# Side-chain replacements in an antibody Fv modelled against a gammaproteobacterial toxin

A leucine stood out on one helix of the target, a toxin from Gammaproteobacteria, as a hydrophobic residue in a site crowded with arginines. The binder was an antibody Fv. Every structure and every effect on binding described here was a computational judgement, and none was measured.

Target sequence: MRFNVSREALEDLRAIGRYTQKIWGAAQRRKYLNGLDERFRFLATNPLISPLRAEFSPPVRIHHHDSHLIVYLVEDTHITIIRVLHGSMDIEAHLDN

Starting design: VH: EVQLVESGGGLVQPGGSLRLSCAASGFTLKKYKMSWVRQAPGKGLEWVSVIQSKTNTYYADSVKGRFTISRHNSKNTLYLQMNSLRAEDTAVYYCARDDDEPDVWGQGTTVTVSS VL: DIVMTQSPSFLSASVGDRVTITCRASQGIIFLLAWYQQKPGKAPKLLIYAASYLQSGVPSRFSGSGSGTEFTLTISSLQPEDFATYYCQQYFDFSPLTFGQGTKLEIK

Folding the sequences together gives this model.
């Protein structure tokens, strides 16, 4: 199973990349973005590993990775990465359903 | 409207110096990474330098030690100081706003290094 | 440095043709790849970012795909204004950012 990245998740990844490079430099940026990509591939292979959170609309799955939360949907042929949020963020406030 | 306008190109002898300017309008230059990209006659695009902050600058190996990128925030202007110029530095020089990928480009200014 | 290799370097095609240009990275760049169009005497114009996302104002006949090391730009039905040189560019590594050597698309 493959993954797609939503436009909102792409902007989250851009912000993560800018912040990581500013604070820790280009090498750490590369390492962290590669780690997220590997985790997205892991989720695409194991789409049901995180429980469905029915309190959201639409219901989503949330996977913890390092200091971030990966919010995704399982679709027929792929998963969609909806958001990549910092672990201290209010999930409900950042998911406008 | 977002615009970038380069100036300061010209003819210079090998070993000479030249300073390129890039005036930005429609956005605040200091909030973005800014890049210089050059194109030799009939050739492809080559990245030259990027500035992220006053202390965070990067250069292509072919220009390290000879070129300096800088900016003047109150003038909203990017600069490229080019020293010890060589024939292979002959190109059109573009400035670009670099929000991870160059999305806004200037029209370019031509630098010719020739005896 | 991450070397970006485009193929073909030169392509001749007719209006209405489907055209595919490929770009290969010397190491993995995940999806951090942009495509540019450049017409003679003009600055490059961003077409595609993040391998597959259309820049605002770019016609839908342009599409991009790929991840890792292999990427494609496709023009589904070539128009007269599409004859230009096309460049891919990686932005995974900022030191340095690198471009492919270009693909010149000419009218047959």
């Amino acid at each position: 199973m493959r993954f797609n990245v939503s436009r909102e998740a792409l902007e989250d990844l851009r912000a993560i990349g800018r912040y990581t490079q500013k604070i820790w430099g280009a090498a750490q940026r590369r390492k962290y973005l590669n780690g997220l990509d590997e985790r997205f591939r892991f989720l695409a292979t194991n789409p049901l590993i995180s429980p469905l959170r029915a309190e959201f609309s639409p219901p989503v799955r949330i996977h913890h990775h390092d200091s971030h939360l990966i919010v995704y949907l399982v679709e027929d042929t792929h998963i969609t990465i909806i958001r990549v949020l910092h672990g201290s963020m209010d999930i409900e406030a950042h998911l406008d359903n | 409207e977002v615009q970038l306008v380069e100036s300061g190109g010209g003819l210079v002898q090998p070993g000479g110096s030249l300073r390129l300017s890039c005036a930005a309008s429609g956005f605040t230059l200091k909030k973005y990474k800014m890049s210089w990209v050059r194109q030799a006659p009939g050739k492809g695009l080559e990245w030259v330098s990027v500035i992220q902050s006053k202390t965070n600058t990067y250069y292509a190996d072919s220009v390290k030690g000879r070129f300096t990128i800088s900016r003047h925030n109150s003038k909203n202007t990017l600069y490229l100081q080019m020293n010890s110029l060589r024939a292979e530095d002959t190109a059109v020089y573009y400035c670009a706003r670099d929000d991870d990928e160059p999305d806004v480009w200037g029209q370019g200014t031509t630098v010719t290094v020739s005896s | 440095d991450i070397v970006m290799t485009q193929s073909p370097s030169f392509l001749s095609a007719s209006v209405g043709d489907r055209v595919t240009i490929t770009c290969r990275a010397s190491q993995g760049i995940i999806f951090l790849l942009a495509w540019y169009q450049q017409k003679p005497g003009k600055a490059p114009k961003l077409l595609i970012y993040a391998a597959s996302y259309l820049q605002s104002g770019v016609p839908s006949r342009f599409s991009g795909s790929g991840s890792g090391t292999e990427f494609t730009l496709t023009i589904s039905s070539l128009q007269p204004e599409d004859f230009a040189t096309y460049y891919c560019q990686q932005y995974f590594d900022f030191s340095p950012l690198t471009f492919g050597q270009g693909t010149k698309l000419e009218i047959k």

Residues were numbered sequentially along each chain, without an antibody numbering scheme. H: and L: mark the binder's heavy and light chains, and unprefixed residues belong to the target.

In the starting design, L:Tyr49, L:Ala50 and L:Tyr53 surrounded that leucine, Leu10, while L:Phe31 rested on Val5 and Leu13. CDR-L3 lay against Gln21, Arg29, Arg30 and Asn34. H:Asp99 and H:Glu101 formed salt bridges with Arg18 and Arg14, respectively, and H:Gln52 hydrogen-bonded to Gln21. Each variant was built on the running best and compared with it.

## Loops facing the target's helices

Once H:D100G was introduced, the binder was predicted to hold the target far more loosely. H:Asp100, in CDR-H3, had only grazed Arg14, Arg18 and Arg29, yet the glycine variant could not be placed reliably. In this pose the acid may have offset nearby positive charge or steadied the loop, although such light contacts did not account for the size of the loss. The replacement was not kept.

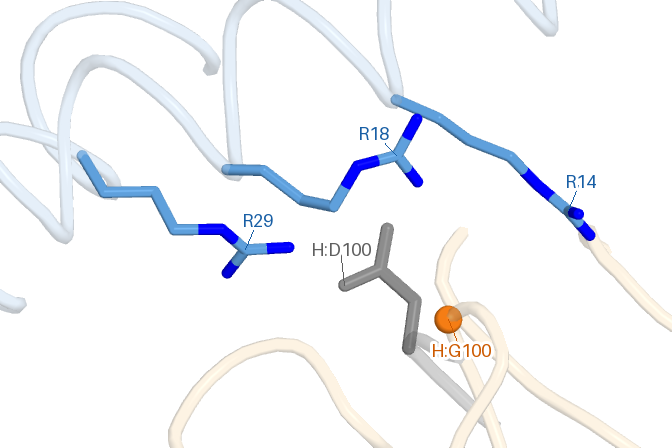
H:D100G on the earlier design's pose near Arg14, Arg18 and Arg29, with the old side chain in gray, the new residue in orange and target residues in blue. Only one of the repeated predictions is pictured each time, with dashes for its possible hydrogen bonds; a bond that most other predictions lack is treated as absent in the text.

The L:I30V variant's predicted engagement with the target faded. L:Ile30, in CDR-L1, had leaned against Asp37, and with valine the binding pose became uncertain. Valine keeps the β-branch but is one carbon shorter, so it may have filled this spot less well. Isoleucine stayed.

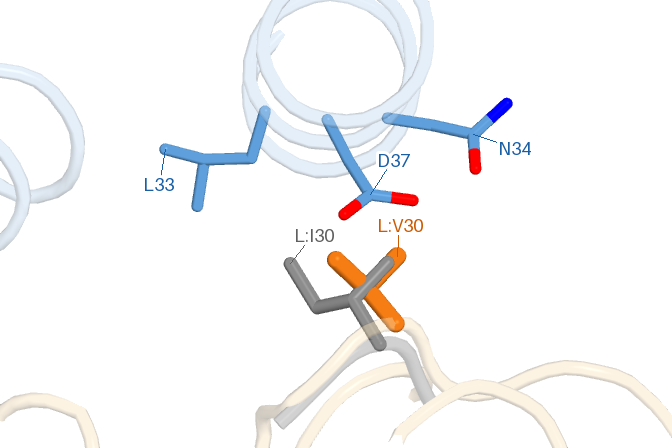
L:I30V beside Leu33, Asn34 and Asp37.

Where H:Y58N and H:D100R were made together, predicted affinity slipped. H:Tyr58, in CDR-H2, had just brushed Gln21, and H:Asp100 had sat at the edge of the arginine cluster. No dependable pose emerged for the variant. An added arginine could have been repelled by that cluster, but its effect could not be separated from the loss of the tyrosine ring. The starting design remained the running best.

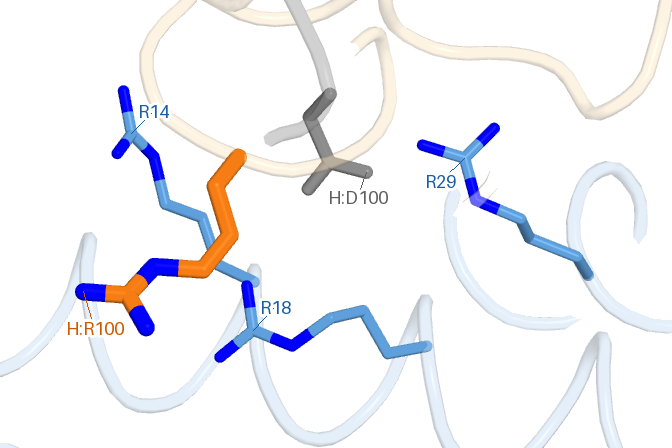
H:D100R on the earlier design's pose, with Arg14, Arg18 and Arg29.

## Around Arg7 and the N-terminal strand

Taken as a whole, the variant with H:E101D and L:Y53Q was expected to bind much more tightly than the running best. The pose shifted, and the shorter acid at H:101 paired with Arg7 instead of Arg14. In CDR-L2, L:Gln53 retained the tyrosine's hydrogen bond to the Val5 backbone but lay against Asn4 rather than Arg7 and Leu10.

Elsewhere, H:Asp100 reached Leu10, L:Ile30 reached Asn34 and L:Phe31 reached Phe3. The H:Gln52 bond to Gln21, the H:Asp99 bridge to Arg18 and the L:Tyr49 contact with Arg14 were lost. The gain plausibly came from a better overall seating and could not be assigned to either replacement alone. Both were carried forward.

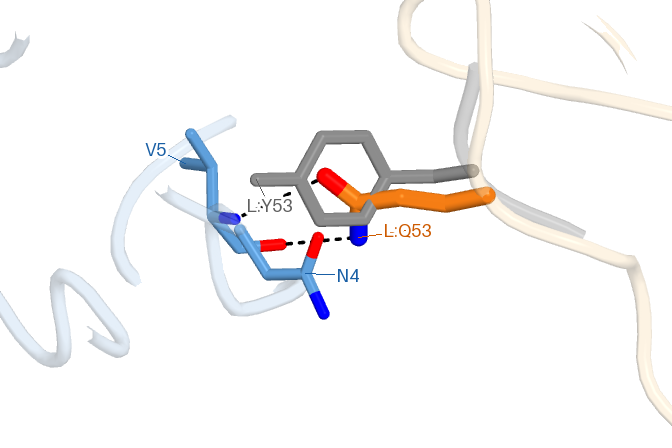
L:Y53Q next to Asn4 and Val5, with the old binder laid onto the new pose.

The prediction for H:D99S with L:L32V was weaker binding. H:Asp99 had bridged to Arg14 in the shifted pose, whereas serine only skimmed Arg7. Position L:32 stayed marginal to Leu10 with either side chain. L:Tyr49 and L:Ala50 came away from Leu10, while L:Tyr91 gained contact with Leu10 and Arg14, and L:Phe94 with Arg14. The rearrangement around Leu10 may have mattered more than the salt bridge, but the pair left this unresolved. Neither replacement was kept.

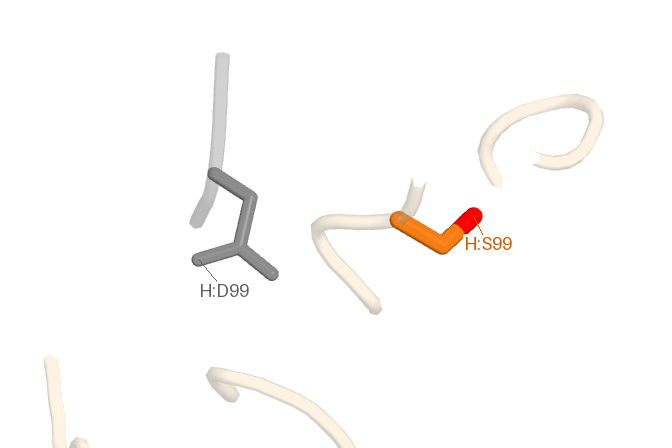
H:D99S with the old binder laid onto the new pose, where no target residue was near enough to be drawn.

Once L:Q53N and L:F92Y were introduced, the binder was modelled as holding the target more loosely. The shorter L:Asn53 still bonded to the Val5 backbone but no longer reached Asn4. In CDR-L3, L:Tyr92 kept the backbone bond to Arg29 and the contact with Arg30, and traded packing against Leu33 for a hydrogen bond to Asn34.

H:Asp100 moved from Leu10 to Arg14, L:Gln55 lost its hydrogen bond to Arg7, and L:Asp93 lost its salt bridge to Arg29. The new polar contact apparently did not repay these losses, whichever replacement caused them, and the variant was set aside.

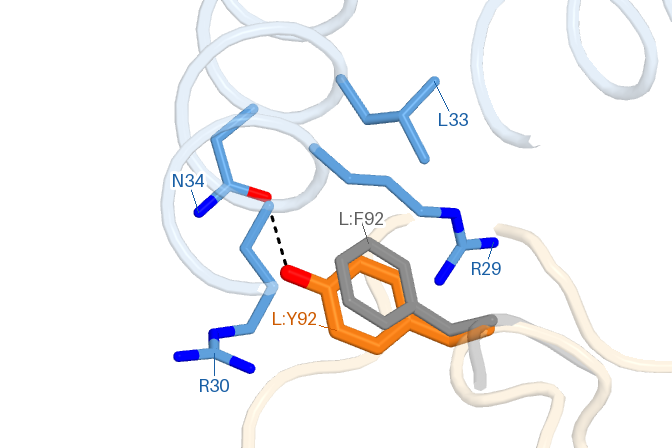
L:F92Y among Arg29, Arg30, Leu33 and Asn34.

## The light-chain surface

The L:I30F variant's computed engagement with the target faded sharply. Isoleucine had rested on Asn34 and Asp37, whereas the ring lay on Leu33 and Asn34. The framework residue L:Ser67 lost its hydrogen bond to Arg41, L:Phe92 shifted its packing from Arg30 to Arg29, and H:Asp100 gained contact with Glu11. The bulkier side chain probably displaced its neighbors. Together with the valine result, this suggested a close size requirement at L:30, and isoleucine was retained.

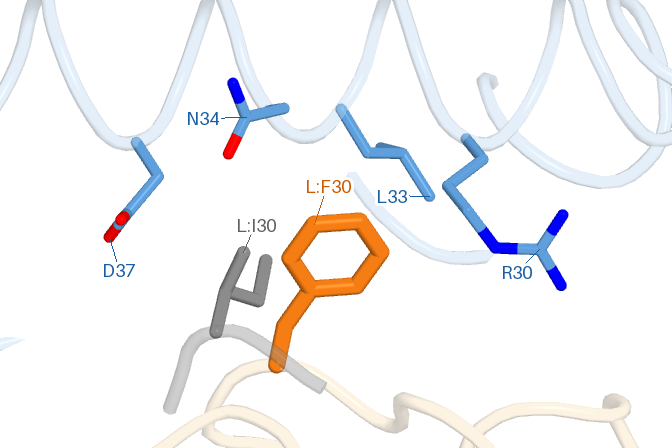
L:I30F with Arg30, Leu33, Asn34 and Asp37.

Where L:Y49E and L:F92K were combined, predicted affinity fell steeply. L:Tyr49, a framework residue, had covered Arg7 and Leu10, and L:Phe92 had lain against Arg30 and Leu33. The variant yielded no trustworthy pose. Each replacement put a charge where a ring had shielded a target leucine, and the lysine would also have faced arginines. Either could have been costly, and both were discarded.

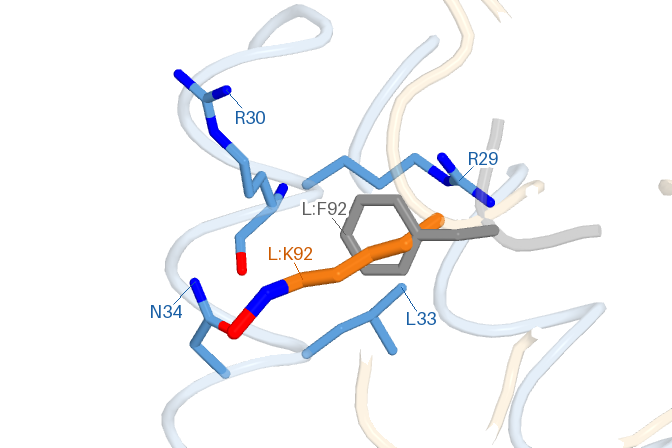
L:F92K near Arg29, Arg30, Leu33 and Asn34.

Taken as a whole, the variant with L:I30R and L:Q55W was expected to bind far less tightly than the running best. L:Ile30 had contacted Asn34 and Asp37, and L:Gln55, in CDR-L2, had hydrogen-bonded to Arg7. Arginine might in principle have paired with Asp37, but the variant's placement was too uncertain to show this. Crowding at L:30 and loss of the glutamine's bond were both possible causes. The running best was unchanged.

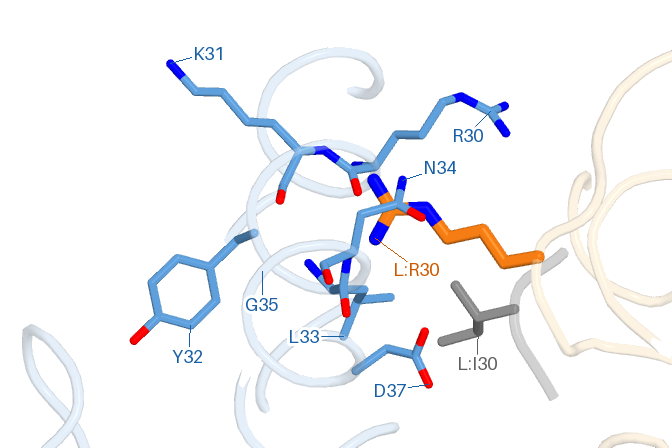
L:I30R on the earlier design's pose, alongside Arg30, Leu33, Asn34, Asp37 and their neighbors.

The prediction for L:D93F was weaker binding. The CDR-L3 aspartate had formed a salt bridge with Arg29, while phenylalanine settled against Leu13 and Arg14 and made a backbone hydrogen bond to Arg29. L:Phe92 lost its own backbone bond to Arg29, and H:Asp100 and L:Ala50 left Leu10. The added hydrophobic contact seemed a poor exchange for the charge pair and the original loop arrangement, so aspartate stayed.

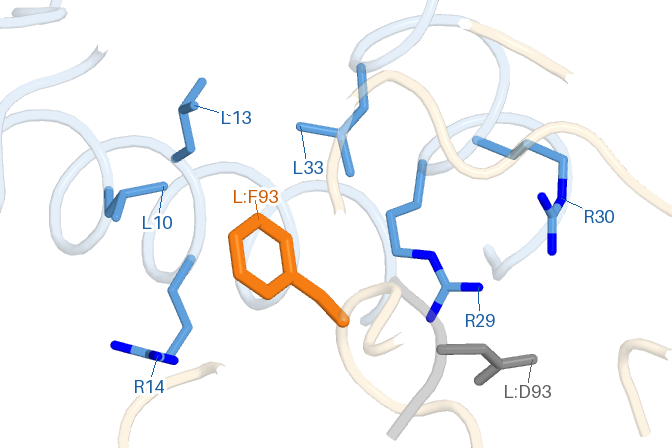
L:D93F with Leu10, Leu13, Arg14, Arg29, Arg30 and Leu33.

Once H:Y32F and L:Y49L were introduced, the binder was predicted to hold the target more loosely. Position H:32, in CDR-H1, made no persistent target contact with either ring. L:Leu49 still met Leu10 but lacked the tyrosine's contact with Arg7. The H:Asp101 bridge to Arg7 and the L:Ala50 contact with Leu10 also disappeared, although L:Phe94 reached Arg14. The tyrosine at L:49 may have helped position Arg7, but an indirect effect of H:Y32F could not be excluded. Neither replacement was kept.

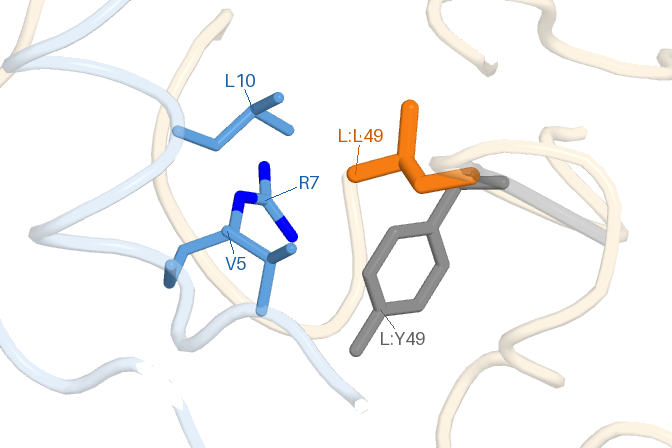
L:Y49L beside Val5, Arg7 and Leu10.

## The Arg14 helix and the CDR-L1 edge

The H:D99R variant's predicted engagement with the target intensified. The aspartate's salt bridge to Arg14 gave way to an arginine lying against Arg7, despite their like charges, and H:Asp100 gained packing against Arg14. Arginines can stack, particularly when a nearby acid such as H:Asp101 offsets their charge. That may have supplied contact that serine at this position could not, though the contacts explained the gain only in part. The old bridge was evidently dispensable, and this variant became the running best.

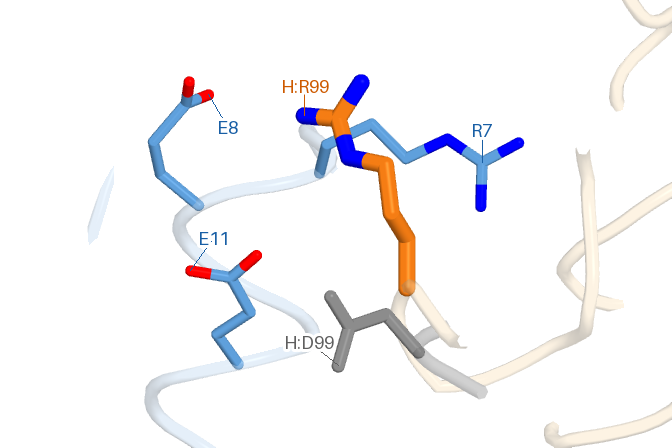
H:D99R near Arg7, Glu8 and Glu11, with the old binder laid onto the new pose.

Where L:L32M was made, predicted affinity was roughly preserved. This CDR-L1 leucine had scarcely reached Leu10, whereas the longer, flexible methionine lay against Leu13 and Arg14. L:Tyr91 gained a backbone hydrogen bond to Arg14, and L:Phe94 came away from Arg29. The gains and the loss appeared to cancel, and leucine was left in place.

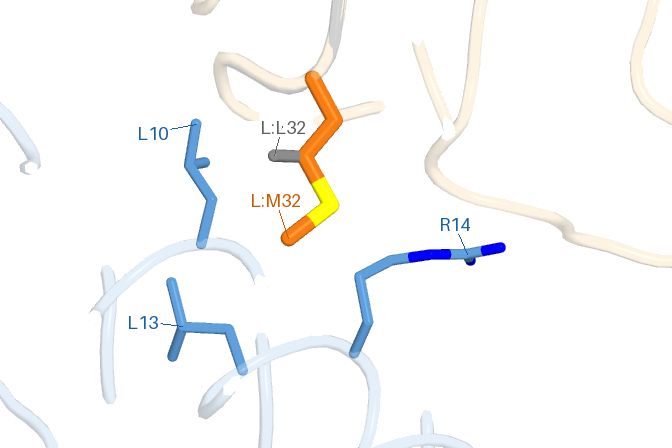
L:L32M with Leu10, Leu13 and Arg14.

Taken as a whole, the variant with L:G28E and L:I30H was expected to bind much less tightly than the running best. L:Gly28 had made a backbone hydrogen bond to Arg30, whereas glutamate only grazed Asn34, and the neighboring L:Gln27 also lost its bond to Arg30. L:His30 kept the isoleucine's contacts with Asn34 and Asp37 and added hydrogen bonds to both. Replacing glycine may have altered the loop backbone, or histidine may have fitted poorly despite its bonds. Both replacements were dropped.

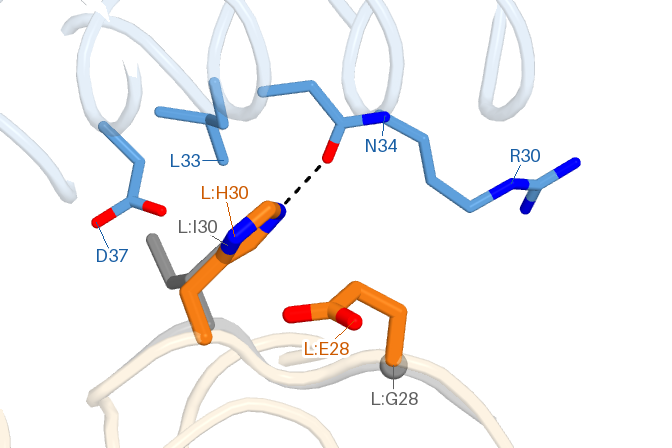
L:I30H and L:G28E facing Arg30, Leu33, Asn34 and Asp37.

The prediction for H:Q52W with H:D100G was stronger binding. In CDR-H2, H:Gln52 had hardly reached Arg18, but tryptophan spread across Arg14, Ala15 and Arg18. H:Gly100 gave up the aspartate's packing and salt bridge with Arg14, and only skirted that residue and Glu11. H:Asp98 now bridged to Arg14, H:Asn56 and H:Tyr58 hydrogen-bonded to Arg18, and H:Lys33 no longer sat close to the like charge of Arg14.

A broad indole suits the long side chains of arginines, and glycine may have made room for the rearrangement. H:D100G alone had fared very poorly in the starting design, so its effect probably depended on the pose and its neighbors. Neither replacement was isolated in this background, and both were kept.

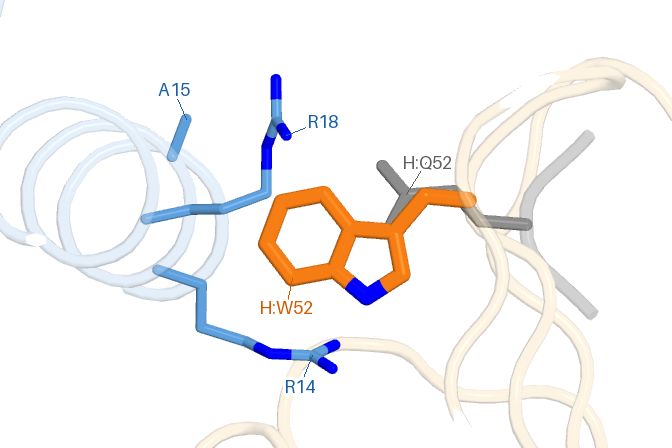
H:Q52W against Arg14, Ala15 and Arg18.

## The assembled interface

This last variant was the best overall, carrying H:Q52W, H:D99R, H:D100G, H:E101D and L:Y53Q. Its interface was modelled with confidence, and its predicted binding was far stronger than that of the starting design.

Final design: VH: EVQLVESGGGLVQPGGSLRLSCAASGFTLKKYKMSWVRQAPGKGLEWVSVIWSKTNTYYADSVKGRFTISRHNSKNTLYLQMNSLRAEDTAVYYCARDRGDPDVWGQGTTVTVSS VL: DIVMTQSPSFLSASVGDRVTITCRASQGIIFLLAWYQQKPGKAPKLLIYAASQLQSGVPSRFSGSGSGTEFTLTISSLQPEDFATYYCQQYFDFSPLTFGQGTKLEIK

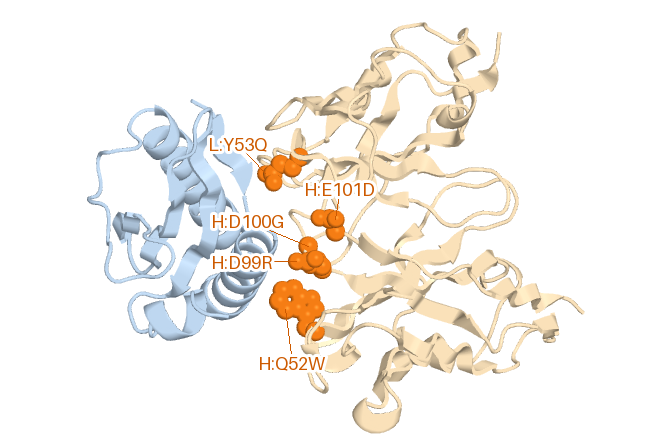
The final complex, with the target in pale blue, the binder in pale orange and side chains that differ from the start as orange spheres.

## What the target asked of a binder

The predictions favored hydrophobic cover from the light chain: L:Tyr49 and L:Ala50 over Leu10, L:Phe92 against Leu33 and Arg30, and a medium-sized, branched L:Ile30 against Leu33, Asn34 and Asp37. L:Phe31, which was never varied, occupied the patch formed by Phe3, Val5, Leu13 and Phe40. At the strand edge, L:Gln53 reached both Asn4 and the Val5 backbone.

The target's arginines were best met with a mix of short acids, hydrogen-bonding groups and flat side chains. H:Asp101, H:Asp98 and L:Asp93 paired with Arg7, Arg14 and Arg29, respectively. H:Arg99 and L:Gln55 also met Arg7, and H:Trp52, introduced with H:Gly100, covered Arg14 and Arg18. An acid was therefore not preferred at every position facing an arginine.

The predictions argued against shrinking or enlarging L:Ile30, replacing L:Asp93 with phenylalanine, and introducing H:Gly100 alone into the starting design. Paired replacements also cautioned, less conclusively, against altering L:Tyr49, L:Phe92, L:Gln55 or L:Gly28. New contacts were generally not favored when they came at the expense of the packing around Leu10 or the bonds to Arg7, Arg29 and Arg30.